A binder for this site on YuxK, a putative DCC family thiol-disulfide oxidoreductase from Roseibium, faced two kinds of chemistry at once. It had to cover a broad patch of aromatic and aliphatic side chains while accommodating the charged groups along one edge.

The target sequence was: MITVFYDGKCGLCSREINYFKNRQPLKSIAWCDIARDPSVLSQRNILQSEALMFMRVEDETGKVHSRVDAFIVMWGQFRGWRMLARFLSLPGVHALANTAYGYFARRRFEGYGHCKVAAENDGVTVPDLLRKNK

The starting design, a 69-residue minibinder, was: FEEIIEFAEEVKRRVKSERGRRLIELAIEVMREMVRDYEENGPDDPEEEEYLREVLLFLAALLLPLISN

In silico complex, binder last:
């Protein structure tokens, strides 16, 4: 089973998740709205603010992916999207996509009040969350 | 969706690098597969079409740095 931790209070994020909920994945997916129910993140040592900044996807082995790697795992479960996941896995493309995603993720995070509150509650700053780490 | 793919074709025409052109050809194949899969299997839903359009635009934008080479 794949687990997707998403921000259900973000319009773009919700549109993405709703797109895939209507489709049949190769592996079962559990969709977790961590903006509304962050309790599942505690078991994985992930802060709510961290999951709001970058989407997290836990694969079957229990490894948690972030940034473009999270999208690669999720999109790889759907026919028609698997080639996109493979394309993004190319080293040059992967690096560029991570940079682009980091820019958009920061802009999105700073545009929502619930993201700022989560950062305050977790005692972290936006630069802390953007630090490339694991 | 064809207009986003045509944009990618135009970027390919402007890229001088052999490796860059091959990368763009692969990206276009990816875009066409995503559109084909959606048109064959997707509901006629404006919200889903908008999401697909947003992803295609993101992918096309990733190709722009290749022009500078």
């Amino acid at each position: 089973m794949i687990t997707v931790f998403y921000d259900g209070k973000c319009g773009l994020c919700s549109r993405e998740i709703n797109y895939f909920k209507n489709r049949q994945p190769l592996k079962s997916i559990a969709w977790c709205d961590i903006a509304r129910d962050p309790s599942v993140l505690s078991q994985r040592n992930i802060l709510q603010s961290e999951a709001l900044m970058f989407m997290r996807v836990e694969d079957e082995t229990g490894k948690v992916h972030s940034r473009v790697d999270a999208f690669i795992v999720m999109w790889g479960q759907f026919r028609g999207w698997r080639m996109l996941a493979r394309f993004l896995s190319l080293p040059g493309v992967h690096a560029l996509a991570n940079t682009a995603y980091g820019y958009f993720a920061r802009r999105r995070f700073e545009g929502y009040g619930h993201c700022k509150v989560a950062a305050e509650n977790d005692g972290v700053t936006v630069p802390d969350l953007l630090r490339k780490n694991k | 969706f064809e207009e986003i793919i045509e944009f990618a074709e135009e970027v390919k025409r402007r890229v001088k690098s052999e490796r860059g052109r091959r990368l763009i050809e692969l990206a276009i194949e990816v875009m066409r597969e995503m559109v084909r899969d959606y048109e064959e299997n997707g509901p006629d839903d404006p919200e889903e079409e908008e999401y697909l359009r947003e992803v295609l635009l993101f992918l096309a934008a990733l190709l722009l740095p290749l022009i500078s080479n």

The binder's second helix lay against the target's Met83, Leu84 and Phe87, while its third ran from the target's Arg15 and Tyr19, past Trp81, to Leu96 and Phe104. All structures and outcomes here were computed, with each effect judged from a predicted interface and none measured. Each candidate was made from, and compared with, the best design so far, called the reference.

The first candidate changed glutamate 29 to tyrosine, phenylalanine 58 to tyrosine and leucine 63 to tryptophan. Glu29 had touched the target's Met83, Phe58 had covered its Ala97, Ala100 and Phe104, and Leu63 had no steady partner. Predicted affinity was essentially unchanged. Tyr29 and Tyr58 kept the old contacts, Tyr58 added a hydrogen bond to the target's Ala97 backbone, and Trp63 reached its Phe87 and Leu96. The binder's Leu23 and Leu59 left Phe87, however, perhaps cancelling the gains.

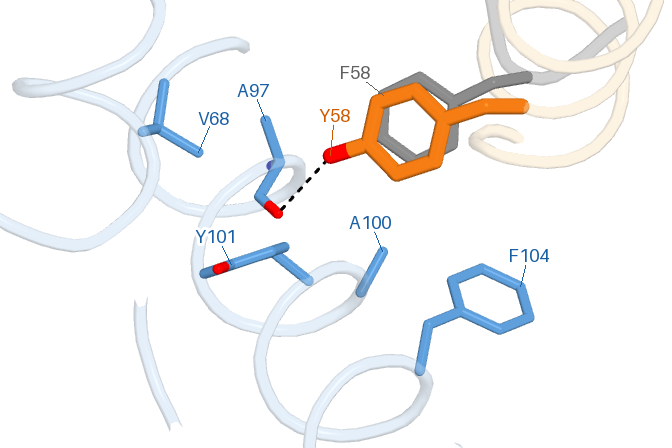
Phenylalanine 58 to tyrosine near Ala97, Ala100 and Phe104, with the old side chain gray, the new one orange and target residues blue. Throughout, dashed lines are the polar contacts of just the one model drawn; the text counts only contacts that most of the models share.

Next came tyrosine 38 to phenylalanine and glutamate 54 to aspartate. Tyr38 had rested on the target's Tyr19, and Glu54 had touched its Leu12 and formed a salt bridge with Arg15. The candidate came out level in the prediction. The shorter Asp54 lost Leu12 but kept the salt bridge, and Phe38 still met Tyr19, so preserving the charge and the ring apparently sufficed.

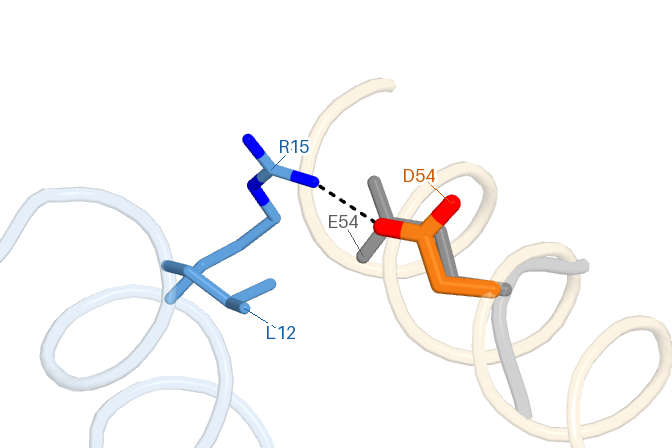
Glutamate 54 to aspartate beside the target's Leu12 and Arg15.

Another candidate combined glycine 42 to histidine with glutamate 48 to alanine. Gly42, in a loop, had only grazed the target's Arg23, whereas Glu48 had paired with that arginine, hydrogen-bonded to Asn22 and touched Tyr19. This design was predicted to bind more tightly and became the reference. His42 lay against the target's Tyr19 and hydrogen-bonded to its backbone, while Ala48 kept only the Tyr19 contact. The binder's Asp37 took over the Arg23 salt bridge and gained hydrogen bonds to the target's Tyr19 and Trp81. This rearranged polar network probably helped, though neither mutation could be credited alone.

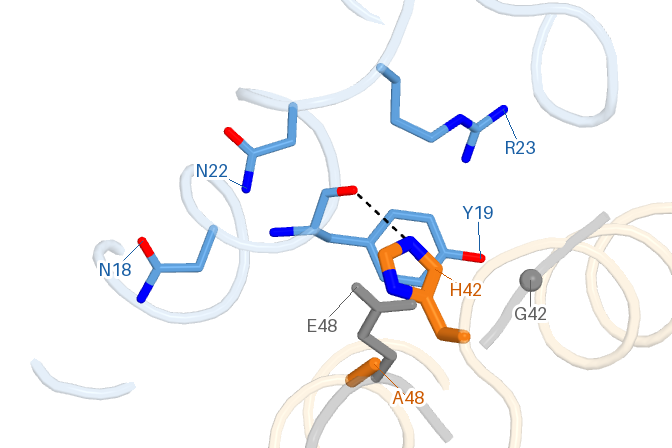
Glycine 42 to histidine and glutamate 48 to alanine near the target's Tyr19, Asn22 and Arg23.

With both mutations carried forward, histidine 42 to leucine was paired with leucine 59 to threonine. His42 had held the target's Tyr19, and Leu59 had leaned on its Leu84 and Phe87. Predicted affinity fell. Leu42 found no lasting contact, Thr59 scarcely reached the hydrophobic pair, and the binder's Asp37 lost its bond to Tyr19. Either the disrupted polar network or the thinner packing could have been responsible.

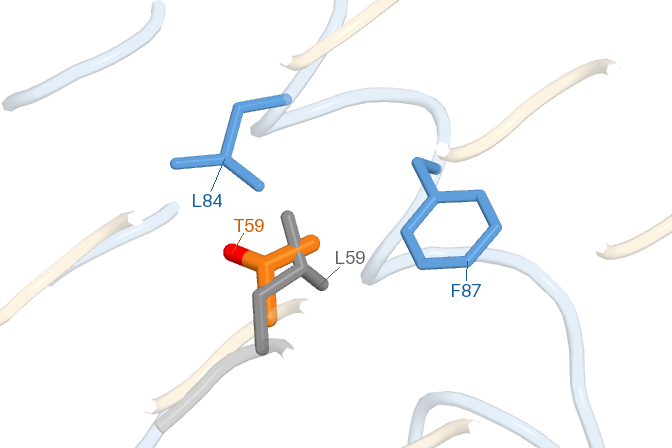
Leucine 59 to threonine beside the target's Leu84 and Phe87.

Tyrosine 51 to leucine, leucine 52 to glutamine and phenylalanine 58 to valine followed together. Tyr51 had sat among the target's Arg15, Glu16, Tyr19, Phe20 and Trp81, hydrogen-bonding to Glu16 and Trp75. Leu52 had touched Trp81, and Phe58 the target helix from Ala97 to Phe104. The candidate came out far behind in the prediction. It could not be placed reliably on the target, so its contacts were unknown, but losing two rings and adding a polar group plausibly removed too much hydrophobic surface.

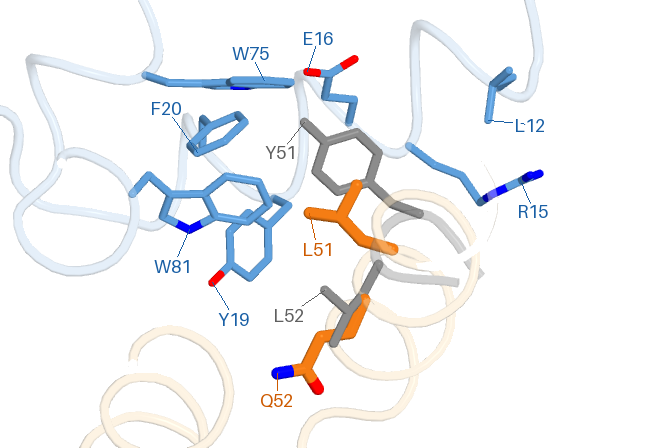
Tyrosine 51 to leucine and leucine 52 to glutamine near the target's Glu16, Tyr19, Trp75 and Trp81.

The next candidate took glutamate 33 to arginine and tyrosine 51 to isoleucine. Glu33 had touched the target's Gly80 and Met83, and Tyr51 had occupied the pocket by Glu16 and Trp75. It was a much poorer predicted binder. Arg33 retained Met83, and Ile51 still touched the target's Glu16, Tyr19 and Trp81, but the pocket's hydrogen bonds were gone, as were those from the binder's Asp37. Isoleucine, shorter and lacking a hydroxyl, probably suited this partly polar pocket badly, although Arg33 may have contributed.

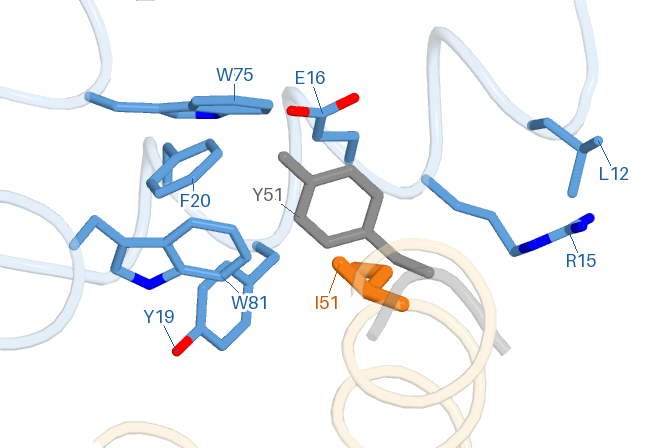
Tyrosine 51 to isoleucine among the target's Glu16, Tyr19, Phe20, Trp75 and Trp81.

Tyrosine 38 to leucine was then tried with histidine 42 to glycine. Both old residues had hydrogen-bonded to the target's Tyr19, Tyr38 through its own backbone. Binding was predicted to be weaker. Leu38 and the binder's Pro43 settled against Tyr19, but Gly42 made no steady contact and Asp37 again lost its Tyr19 bond. Nonpolar packing seemed a poor substitute for the network around histidine.

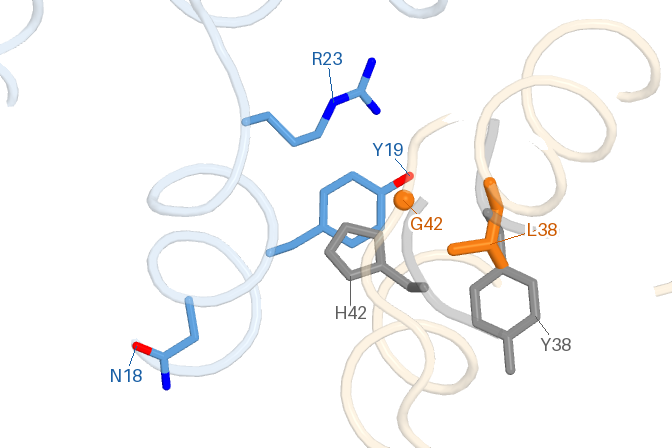
Tyrosine 38 to leucine and histidine 42 to glycine near the target's Asn18, Tyr19 and Arg23.

Isoleucine 24 to threonine came with tyrosine 38 to phenylalanine. Ile24 had no regular contact with the target, and Tyr38 had its backbone bond to the target's Tyr19. The prediction showed no real change. Thr24 stayed off the interface and Phe38 only brushed Tyr19, suggesting again that the hydroxyl at position 38 mattered little.

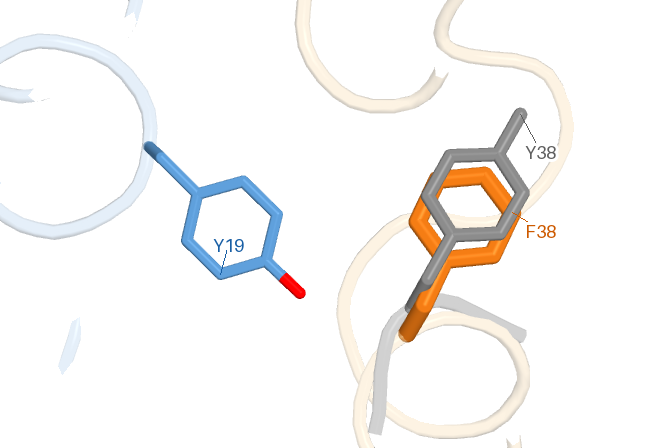
Tyrosine 38 to phenylalanine beside the target's Tyr19.

A further candidate changed asparagine 41 to histidine, glutamate 50 to arginine and leucine 62 to tyrosine. In the target, Asn41 had touched Arg23, Glu50 had touched Arg15, and Leu62 had touched Leu96 and Ala97. Predicted affinity rose sharply, making this the new reference. His41 and His42 both hydrogen-bonded to the target's Arg23, and Tyr62 lay against its Tyr103 and Phe104, aromatic partners that leucine had not reached. Arg50 put a like charge near the target's Arg15, normally unfavorable, but the binder's Glu54 regained its salt bridge there. The aromatic packing and added hydrogen bonds were the likeliest sources of the gain.

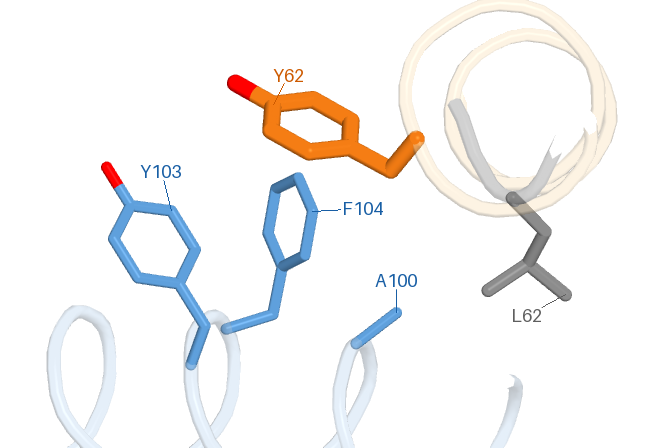
Leucine 62 to tyrosine near the target's Ala100, Tyr103 and Phe104, with the old binder laid onto the new pose.

On that background came leucine 26 to methionine, aspartate 45 to asparagine and tyrosine 62 to leucine. Leu26 had touched the target's Phe87, Tyr62 had met its Tyr103 and Phe104, and Asp45, in the loop, had no steady partner. The candidate fell behind in the prediction. Asn45 remained unengaged and Met26 added the target's Leu90, while Leu62 returned to its Leu96 and Ala97. The extra methionine contact apparently did not make up for the lost ring.

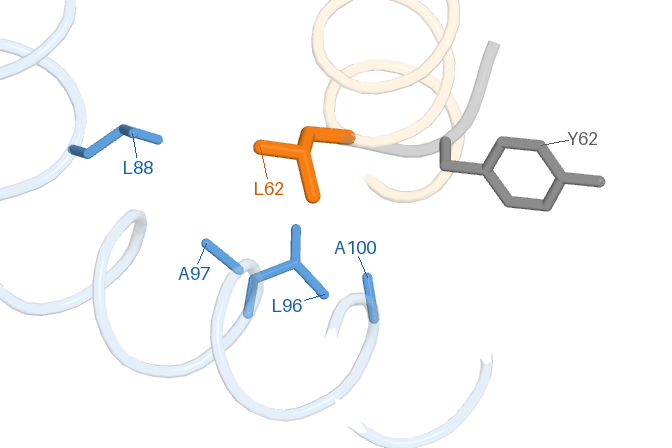
Tyrosine 62 to leucine near the target's Leu96, Ala97 and Ala100, with the old binder superposed on the new pose.

Valine 30 to alanine was also combined with tyrosine 62 to leucine. Val30 had rested on the target's Met83 and Leu84, and Tyr62 on its Tyr103 and Phe104. The result was a poorer predicted binder. Ala30 kept both partners, whereas Leu62 shifted to the target's Leu96 and Ala97, making position 62 the likelier cause.

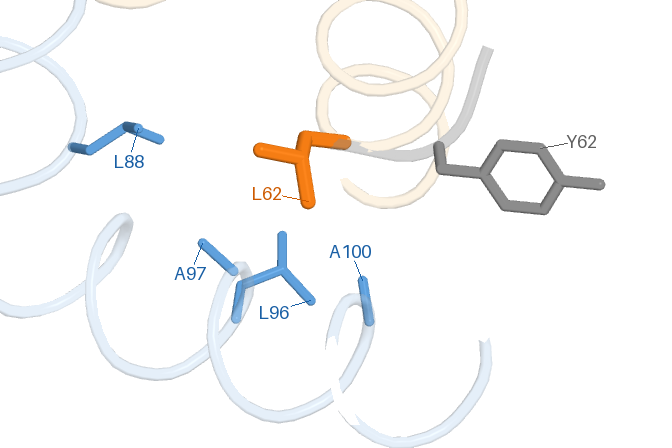
Tyrosine 62 to leucine by the target's Leu88, Leu96 and Ala97, with the old binder overlaid on the new pose.

Leucine 26 to methionine and tyrosine 62 to leucine were next joined by proline 65 to valine. Leu26 had contacted the target's Phe87 and Tyr62 its Tyr103 and Phe104, while Pro65 had no consistent contact in this reference. Predicted affinity dropped. Val65 reached the target's Leu96 and Met26 its Leu90, but these aliphatic additions seemingly could not replace the aromatic contacts that Leu62 gave up.

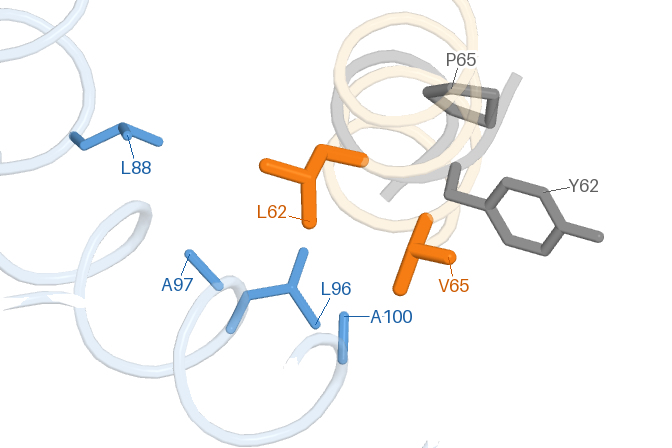
Tyrosine 62 to leucine and proline 65 to valine near the target's Leu96 and Ala97, with the old binder laid onto the new pose.

Another candidate carried only leucine 26 to methionine and tyrosine 62 to leucine, altering the same contacts with the target's Phe87, Tyr103 and Phe104. It was predicted to bind more weakly. Met26 simply kept Phe87, and Leu62 again moved to the target's Leu96 and Ala97. As in the other Leu62 variants of this reference, the binder's distant His42 lost its bond to the target's Arg23, suggesting that Tyr62 influenced how the whole binder sat.

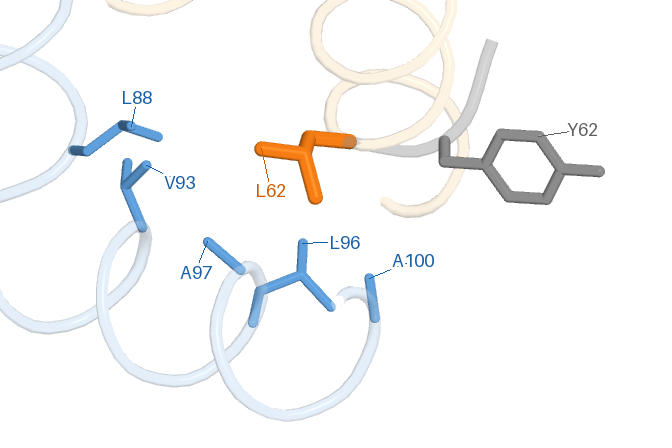
Tyrosine 62 to leucine near the target's Val93, Leu96 and Ala97, with the old binder superposed on the new pose.

Glutamate 29 to aspartate was then tested with proline 65 to valine. Neither old residue had touched the target steadily in the reference. Predicted affinity fell steeply. Asp29 grazed the target's Met83 and Val65 met its Leu96. The binder's Tyr62 left Tyr103 for the target's Phe87 and the Val93 backbone, and Phe58 lost the target's Ala100 and Tyr101. The mutated residues' own contacts did not explain so large a fall, though aspartate, a poor helix former, may have unsettled the second helix.

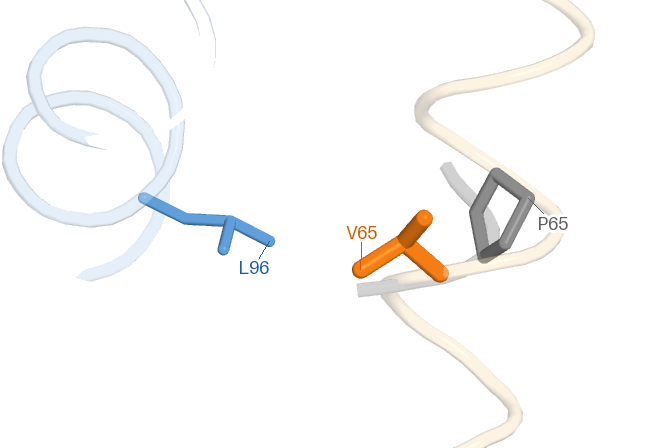
Proline 65 to valine beside the target's Leu96.

Glutamate 29 to aspartate was also paired with tyrosine 62 to leucine, replacing an unengaged residue and the partner of the target's Tyr103 and Phe104. This candidate came out well behind the reference in the prediction. Asp29 again barely reached the target's Met83, and Leu62 went back to its Leu96 and Ala97. The loss exceeded that of the other Leu62 variants, pointing to an added cost from aspartate.

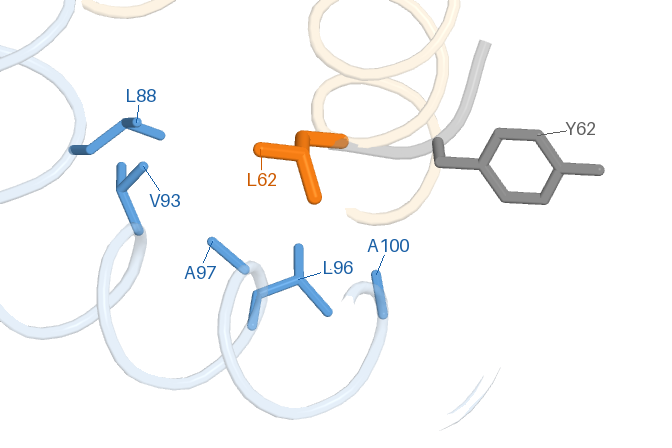
Tyrosine 62 to leucine by the target's Leu96, Ala97 and Ala100, with the old binder overlaid on the new pose.

Histidine 41 to glutamate was tried with tyrosine 51 to tryptophan. His41 had lain against and hydrogen-bonded to the target's Arg23, and Tyr51 had filled its pocket, bonding to Glu16 and Trp75. Binding was predicted to be far weaker. No trustworthy placement emerged, so contacts could not be read. Glutamate should in principle suit an arginine, so suspicion fell on tryptophan, which is bulkier than tyrosine and lacks its hydroxyl.

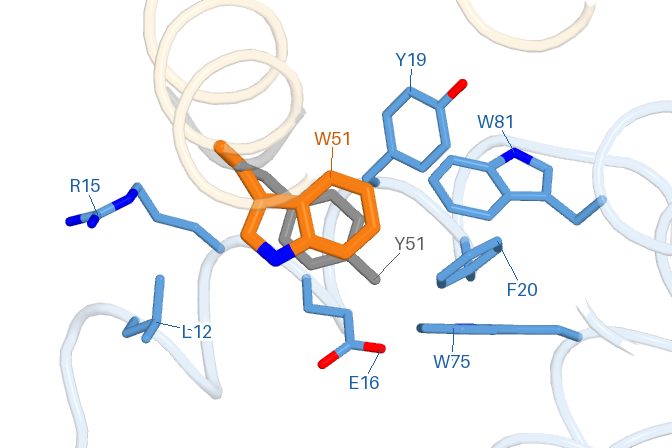
Tyrosine 51 to tryptophan among the target's Glu16, Tyr19, Phe20, Trp75 and Trp81.

The best design overall was therefore the reference carrying His41, His42, Ala48, Arg50 and Tyr62. It had a confidently modelled interface and was predicted to bind far more tightly than the start.

Its sequence was: FEEIIEFAEEVKRRVKSERGRRLIELAIEVMREMVRDYEEHHPDDPEAERYLREVLLFLAAYLLPLISN

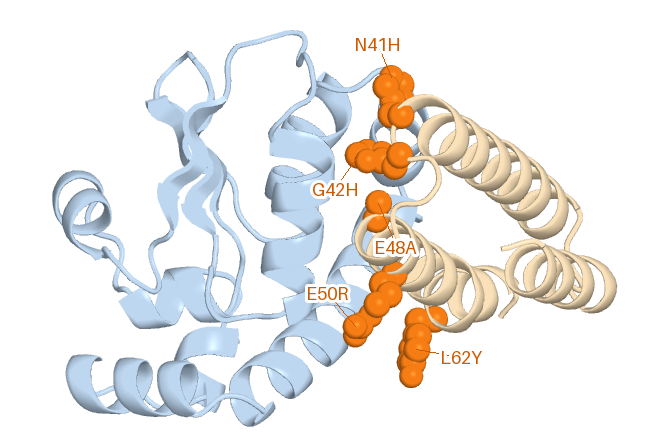
The final complex, with the target pale blue, the binder pale orange and side chains that differ from the start as orange spheres.

Although no mutation was tested alone, the predictions favored tyrosine at binder position 51, filling the pocket and hydrogen-bonding to the target's Glu16 and Trp75, and tyrosine at 62, reaching its Tyr103 and Phe104. Around the target's Tyr19 and Arg23 they favored a polar network of Asp37, His41 and His42, with a small Ala48 alongside. The best design also kept an aromatic ring at 58 against the target's Ala100 and Tyr101, an acid at 54 for its Arg15, and hydrophobic side chains at 26, 30, 34, 55 and 59 over its Trp81, Leu84 and Phe87. Binder positions 24 and 38 appeared to tolerate modest changes, and the value of Arg50 remained unclear. The choices to avoid, by these predictions, were replacing Tyr51, removing His42, trading Tyr62 for leucine, putting aspartate at 29, and making the central hydrophobic residues smaller or more polar.